The target is a YkgJ family cysteine cluster protein from the TACK group: MTSLNVILPDSGFRCRQCGVCCKSSPPDISFREQEKIEAKGFAGFLEDPNDFSNRAIRRKRDGSCVFFTEENTCQIHDVKPSICRLEPFVIKDIDFKGNRILLALNSLAVKNCKGLCRGKMDASEDITRAAQTIVEDSMEIIAAKMGLPVGDRRVVSLTRKLLCL

The starting binder is a nanobody: QVQLQESGGGLVQPGGSLRLSCAASGRIDGGYLASWFRQAPGKEREFVATALWSGDDTFYADSVQGRFTVSRDNAKNTVYLQMNSLKPEDTAVYYCAILGTGPSRGYIDYWGQGTQVTVSS

The predicted pose of the binder on its target:
């Protein structure tokens, strides 16, 4: 299967490690993402380890992600979840016929992300791979659960509806 | 944690209709799939129909397309399967499921205990 071509918005970006995204909403993570974090030696980081429908990373008392430090760094930066790697972008649309994923800036990021700038887009390869991973993983999961091939029109339609919200 | 209870199964003649209900308890993320599966004796469980927990999108297995309709009442936390033009091949235990769809939406599946549908002359 050919990887989907990711179209970035016409803006520059360089993460300033301002912490805004880490303070607002820690992500829900996959079992694979959990395993990667555990392999780095971390434990006890899920909000409710006994509620399997709630896969959110735990918050500190101030509401920020448990991995967010006083130095405005992420303790798991090298294995951070794909949703976190996509920040400050969201999936605007998926054009499966044209083999494209279209990204846009999160509206909150336009107001608050200090890394938005004119000029070069830093980490464009990481952002591209994060978007591809999210779309591909979701499509594979949906296909497997429905017992349908990944390219089935029903799988494609559901993937678009779930991710482009 | 989500718990599911199916009802509405029974014995029906070919060409008849049944409506299955699945009452859900607990919190359900809108990105979950509200699905029906079935398992005939000696066969593997197979997909029948699904709807997004929120929204209007529905999808069906080829074998039931045009005959079955899945729907939900989110205020009642309930999923329905309307089965029309029933055939003996539809005889199975029918399971309600609430399925996770992956990143940002959850990975855990919830299953009911099943309800028997028998289509026989």
């Amino acid at each position: 299967m050919t990887s989907l071509n990711v179209i970035l918005p016409d803006s520059g970006f360089r993460c300033r490690q301002c912490g805004v995204c880490c303070k607002s909403s820690p992500p829900d993570i996959s079992f694979r993402e959990q395993e990667k974090i555990e392999a780095k030696g971390f434990a006890g980081f899920l909000e409710d380890p006994n509620d399997f429908s709630n896969r959110a990373i735990r918050r500190k008392r101030d509401g920020s992600c448990v991995f967010f430090t006083e130095e405005n760094t992420c303790q798991i930066h090298d294995v951070k979840p794909s949703i976190c790697r996509l920040e400050p972008f969201v999936i605007k649309d998926i054009d499966f016929k044209g083999n494209r994923i279209l990204l846009a800036l999160n509206s909150l990021a336009v107001k608050n992300c200090k890394g938005l700038c004119r000029g070069k887009m830093d980490a464009s390869e990481d952002i591209t791979r994060a978007a591809q991973t999210i779309v591909e993983d979701s499509m594979e999961i949906i296909a497997a659960k429905m017992g349908l091939p990944v390219g089935d029109r029903r799988v494609v339609s559901l993937t678009r509806k779930l991710l482009c919200l | 944690q989500v718990q599911l209870q199916e009802s509405g199964g029974g014995l029906v003649q070919p060409g008849g209709s049944l409506r299955l209900s699945c009452a859900a308890s607990g919190r359900i993320d809108g990105g979950y799939l509200a699905s029906w599966f079935r398992q005939a004796p000696g066969k593997e469980r197979e997909f029948v129909a699904t709807a997004l927990w929120s929204g209007d999108d529905t999808f069906y297995a080829d074998s039931v397309q045009g005959r079955f309709t899945v729907s939900r009442d989110n205020a009642k936390n309930t999923v329905y399967l309307q089965m029309n033009s029933l055939k003996p091949e539809d005889t199975a235990v029918y399971y309600c499921a609430i399925l996770g769809t992956g990143p940002s939406r959850g990975y855990i599946d919830y299953w009911g205990q099943g309800t028997q549908v028998t289509v026989s002359s």

The site combines target helices, which present hydrophobic I142, M146, L158 and L162 among basic K145, R154 and K161, with polar target loops around D28 and D51. The nanobody's CDR1, CDR2 and framework lie against the helices, while CDR3 reaches both helices and loops.

Numbering runs sequentially along each chain, without an antibody scheme, and residues belong to the binder unless marked as the target's. All structures and binding effects here are computed, not measured.

## Candidate 1: S104R and D109R

The S104R/D109R variant is predicted to bind far worse than the starting design. Originally, S104 rests against target I83 and D109 forms a salt bridge with target K145. The variant yields no reliable pose. Arginine at 109 plausibly turns attraction into repulsion, but either mutation could be responsible.

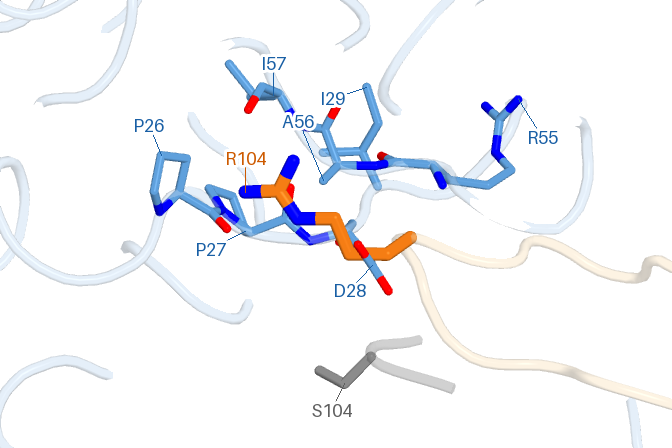
S104R overlaid on the earlier pose near target P27, D28 and R55, with the old side chain gray, the new one orange and target residues blue. Only one of the repeated predictions is pictured each time, with dashes for its possible hydrogen bonds; the text follows the consensus of the predictions, so the two can differ.

## Candidate 2: L52P

Put simply, L52P is predicted to make the starting binder stick more tightly. In CDR2, leucine touches target L158 and L162, whereas proline keeps only L158. The contacts do not explain the gain, though proline's restricted backbone may steady the loop. This becomes the current lead.

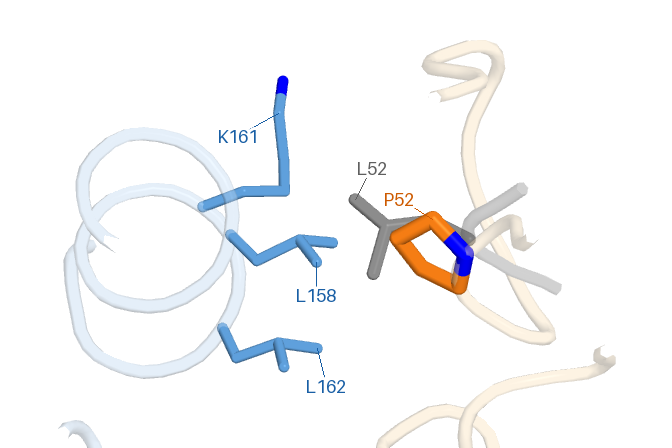
L52P beside target L158, K161 and L162.

## Candidate 3: G100Q and I108W

Predicted affinity after G100Q and I108W is greatly reduced. In the current lead's CDR3, G100 makes a backbone hydrogen bond with target K145, and I108 sits against target F31 and F52. Both replacements add bulk and may crowd the interface, but the variant cannot be placed confidently, so the cause stays open.

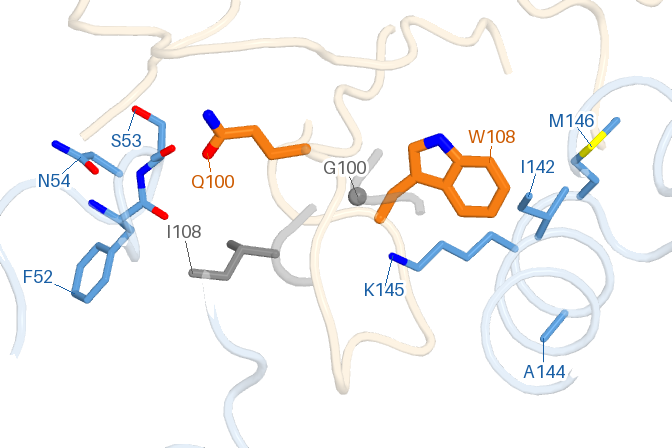
G100Q and I108W overlaid on the earlier pose near target F52, S53 and K145.

## Candidate 4: R27E

Modelled binding under R27E is roughly preserved. R27 in CDR1 only grazes target S53 and N54, and glutamate finds no lasting partner, which suggests a peripheral position. Elsewhere, Y107 gains contact with target R55 while I108 leaves target F31 and F52. The current lead stays.

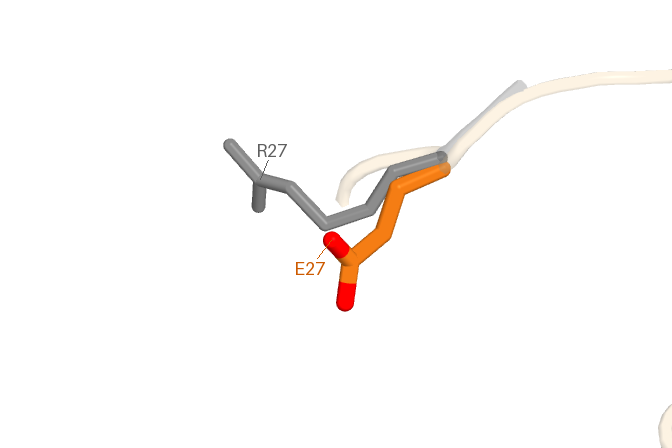
R27E, with the old binder overlaid on the new pose and no target residue close enough to draw.

## Candidate 5: T50N and Y107W

Against the current lead, T50N with Y107W is predicted to bind far worse. T50 in CDR2 touches target M146, while Y107 lies against target I29, S30 and I141 and makes a backbone hydrogen bond with target K145. No dependable pose emerges afterward. Asparagine may be too polar beside methionine, or tryptophan too large for its space.

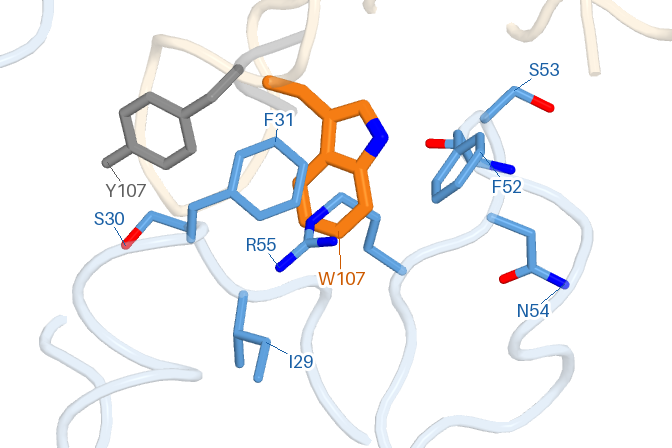
Y107W overlaid on the earlier pose near target I29, S30, F31 and R55.

## Candidate 6: D29S and L33K

With D29S and L33K, the complex is expected to form much less readily. In CDR1, D29 sits near the like charge of target D28, and L33 contacts target L158. The variant's placement is uncertain. Removing a repulsion should help, so a charged lysine against leucine is the likelier problem, although neither mutation is tested alone.

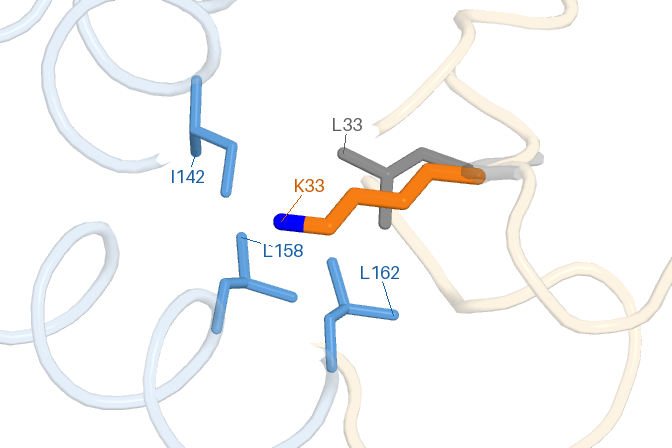
L33K overlaid on the earlier pose near target I142, L158 and L162.

## Candidate 7: T50V and I108R

The T50V/I108R variant is predicted to bind better than the current lead. Valine keeps threonine's contact with target M146 while replacing a hydroxyl with a methyl, a sensible match for a nonpolar neighbor. Position 108 trades target F31 and F52 for a salt bridge with target D51 and contact with S53. Y107 also settles against target D28 and R55. Either mutation may contribute, and both carry forward.

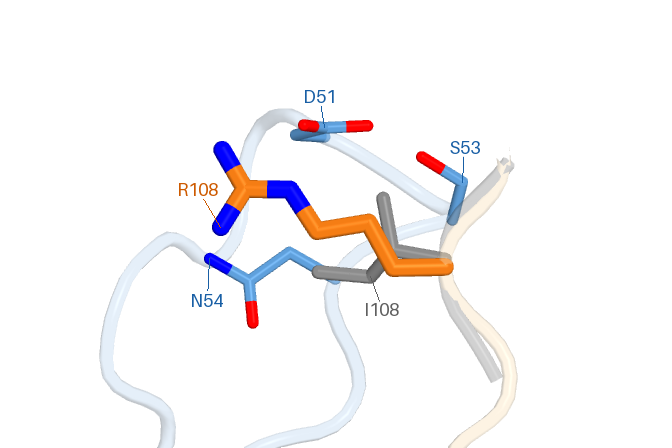
I108R near target D51, S53 and N54, with the old binder overlaid on the new pose.

## Candidate 8: G55M and Y107H

In short, G55M and Y107H give a tighter predicted hold on the target. Position 55 in CDR2 has no stable contact before or after. Histidine gives up tyrosine's broad packing and its bond to target K145, keeping the backbone hydrogen bond with target D28.

Elsewhere, F37 meets target M146, P52 meets target K161, and T101 gains a backbone hydrogen bond with target S138. L33, R105 and R108 lose contacts with target L158, L162 and S53, respectively. The smaller ring may let the binder reseat, though its effect cannot be separated from that of G55M. Both join the current lead.

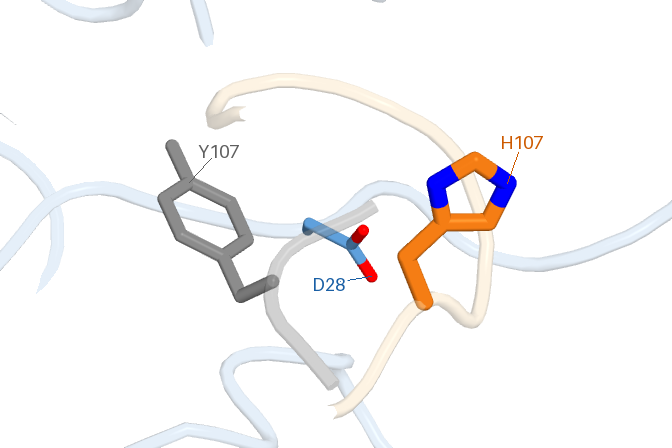
Y107H beside target D28, with the old binder overlaid on the new pose.

## Candidate 9: G30S and V50T

Computed affinity after G30S and V50T is reduced. Position 30 in CDR1 only brushes target L162 either way. V50 now contacts target M146 and L158, whereas threonine reaches only M146. Nearby packing shifts too: L33 regains target L158, but F47 loses target L148. The result fits a preference for valine at 50 without isolating it.

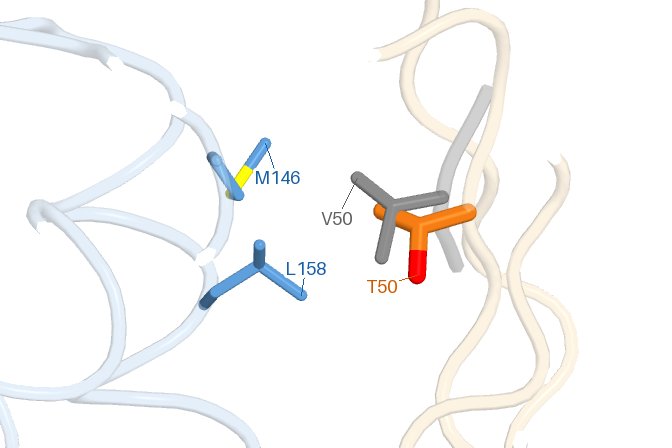
V50T beside target M146 and L158.

## Candidate 10: G31R and D56S

Predicted binding under G31R and D56S is impaired. G31 in CDR1 skims target L162, and arginine extends that light contact through target L165. Position 56 in CDR2 stays at the fringe of target K161. The clearer losses are CDR3 backbone hydrogen bonds, from T101 to target S138 and from R105 and G106 to target D28, suggesting an indirect disturbance.

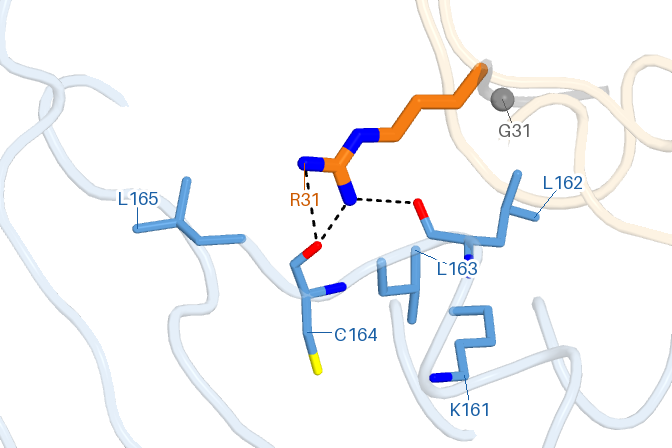
G31R beside target K161 through L165.

## Candidate 11: G30R and L99M

Compared with the current lead, G30R with L99M is predicted to bind about equally. Arginine, like glycine, hardly reaches target L162, and methionine preserves leucine's CDR3 contact with target K145. F37 loses target M146 at no evident cost. The pair seems tolerated but is not kept.

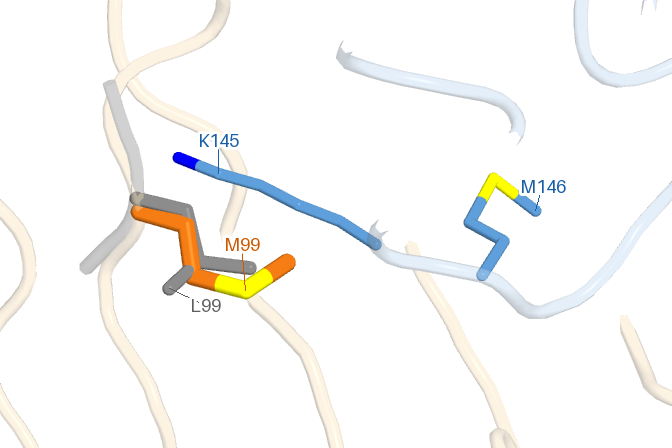
L99M beside target K145 and M146.

## Candidate 12: G31R and D57S

With G31R and D57S, the complex is expected to form less readily. R31 makes only glancing contact with target L162 and L165. Serine loosens position 57's packing against target K161, although D56 picks up a salt bridge there. Again, T101 and R105 lose their backbone hydrogen bonds with target S138 and D28, and R105 also leaves target I83.

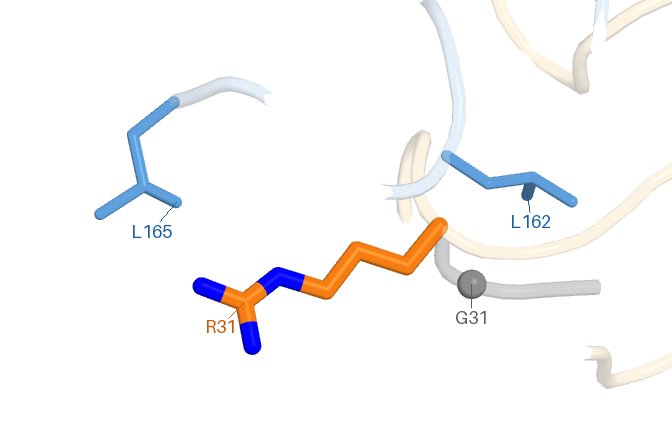
G31R beside target L162 and L165.

## Candidate 13: R108K

The R108K variant is predicted to bind worse than the current lead. Lysine keeps the positive charge and the contact with target N54, but loses the salt bridge with target D51. Along CDR3, P103 leaves target I83, and S104 and R105 lose backbone hydrogen bonds with target D28. Charge alone is apparently insufficient: arginine's longer reach and forked tip may anchor the loop.

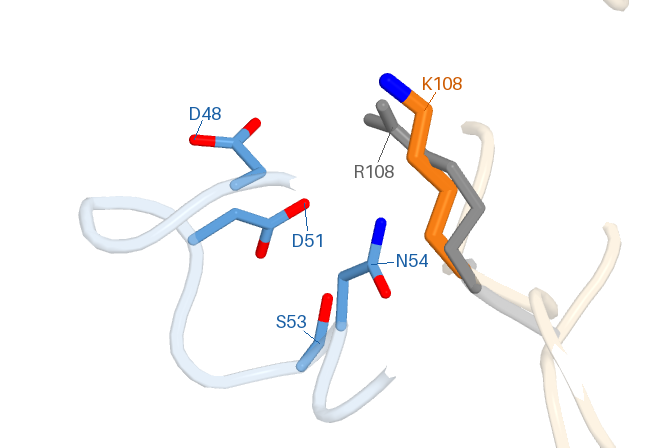
R108K near target D48, D51, S53 and N54.

## Candidate 14: G31R and V50T

Put simply, G31R and V50T loosen the predicted grip. Unlike glycine, R31 packs against target L162 and hydrogen bonds to the target backbone at L162 and L163. However, position 50 loses target L158, which L33 picks up, and CDR3 again loses its bonds from T101 and R105 to target S138 and D28. New contacts at the edge seem not to repay these losses.

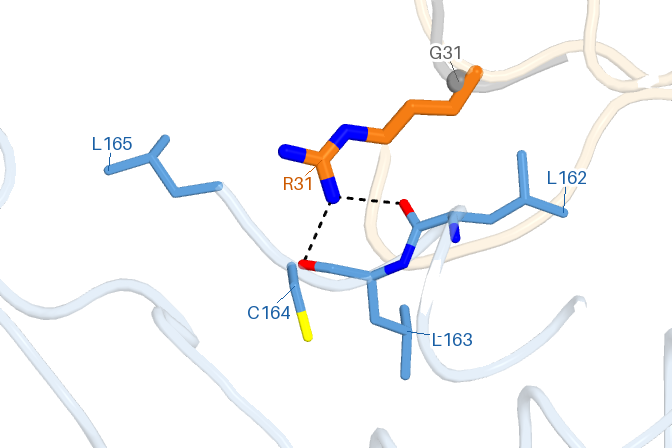
G31R beside target L162, L163, C164 and L165.

## Candidate 15: D56S and D57S

Predicted affinity after D56S and D57S is essentially unchanged, so the current lead stays. D57's packing against target K161 fades, leaving both serines in faint contact. This tolerance points toward G31R as the liability in candidates 10 and 12. R105 loses its backbone hydrogen bond with target D28 here too, so that loss alone cannot explain those setbacks.

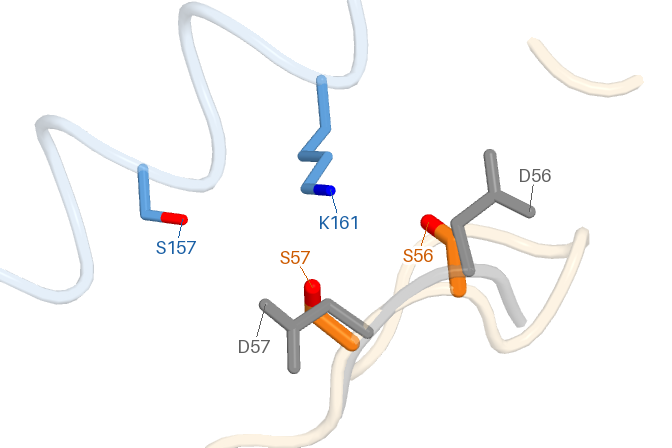
D56S and D57S near target S157 and K161.

## The final design

The best design is candidate 8, carrying T50V, L52P, G55M, Y107H and I108R: QVQLQESGGGLVQPGGSLRLSCAASGRIDGGYLASWFRQAPGKEREFVAVAPWSMDDTFYADSVQGRFTVSRDNAKNTVYLQMNSLKPEDTAVYYCAILGTGPSRGHRDYWGQGTQVTVSS

It is predicted to bind far better than the start, with moderate confidence in the modelled interface.

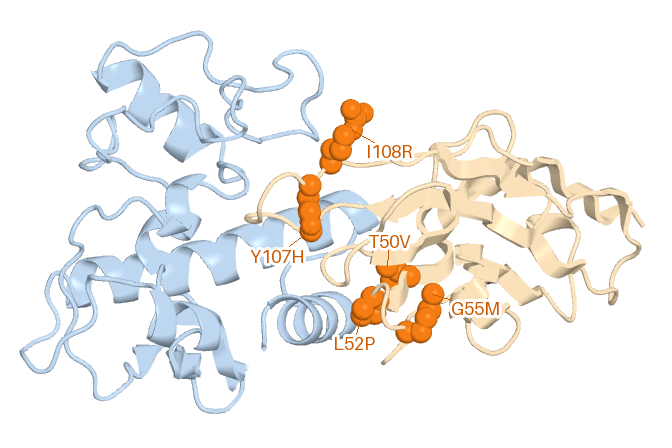
The final complex, with the target pale blue, the binder pale orange and mutated side chains as orange spheres.

Along the target helices, the predictions favor a nonpolar surface: F37, F47, V50, P52 and F59 together cover target M146 and L158. Acidic side chains flank it, with D62 pairing with target R154 and D109 with target K145. In CDR3, they favor arginine over lysine at 108, reaching target D51, and a backbone that can hydrogen bond with target D28, S138 and K145. Histidine at 107 is favored together with M55, while the acids at 56 and 57 appear dispensable.

The predictions disfavor every variant with arginine at 31, and those that make position 50 more polar. The largest predicted losses accompany added bulk at 100 and 108, tryptophan at 107, or positive charge at 33, 104 and 109. All of these come from paired mutations, so treat each as a caution rather than an established cause.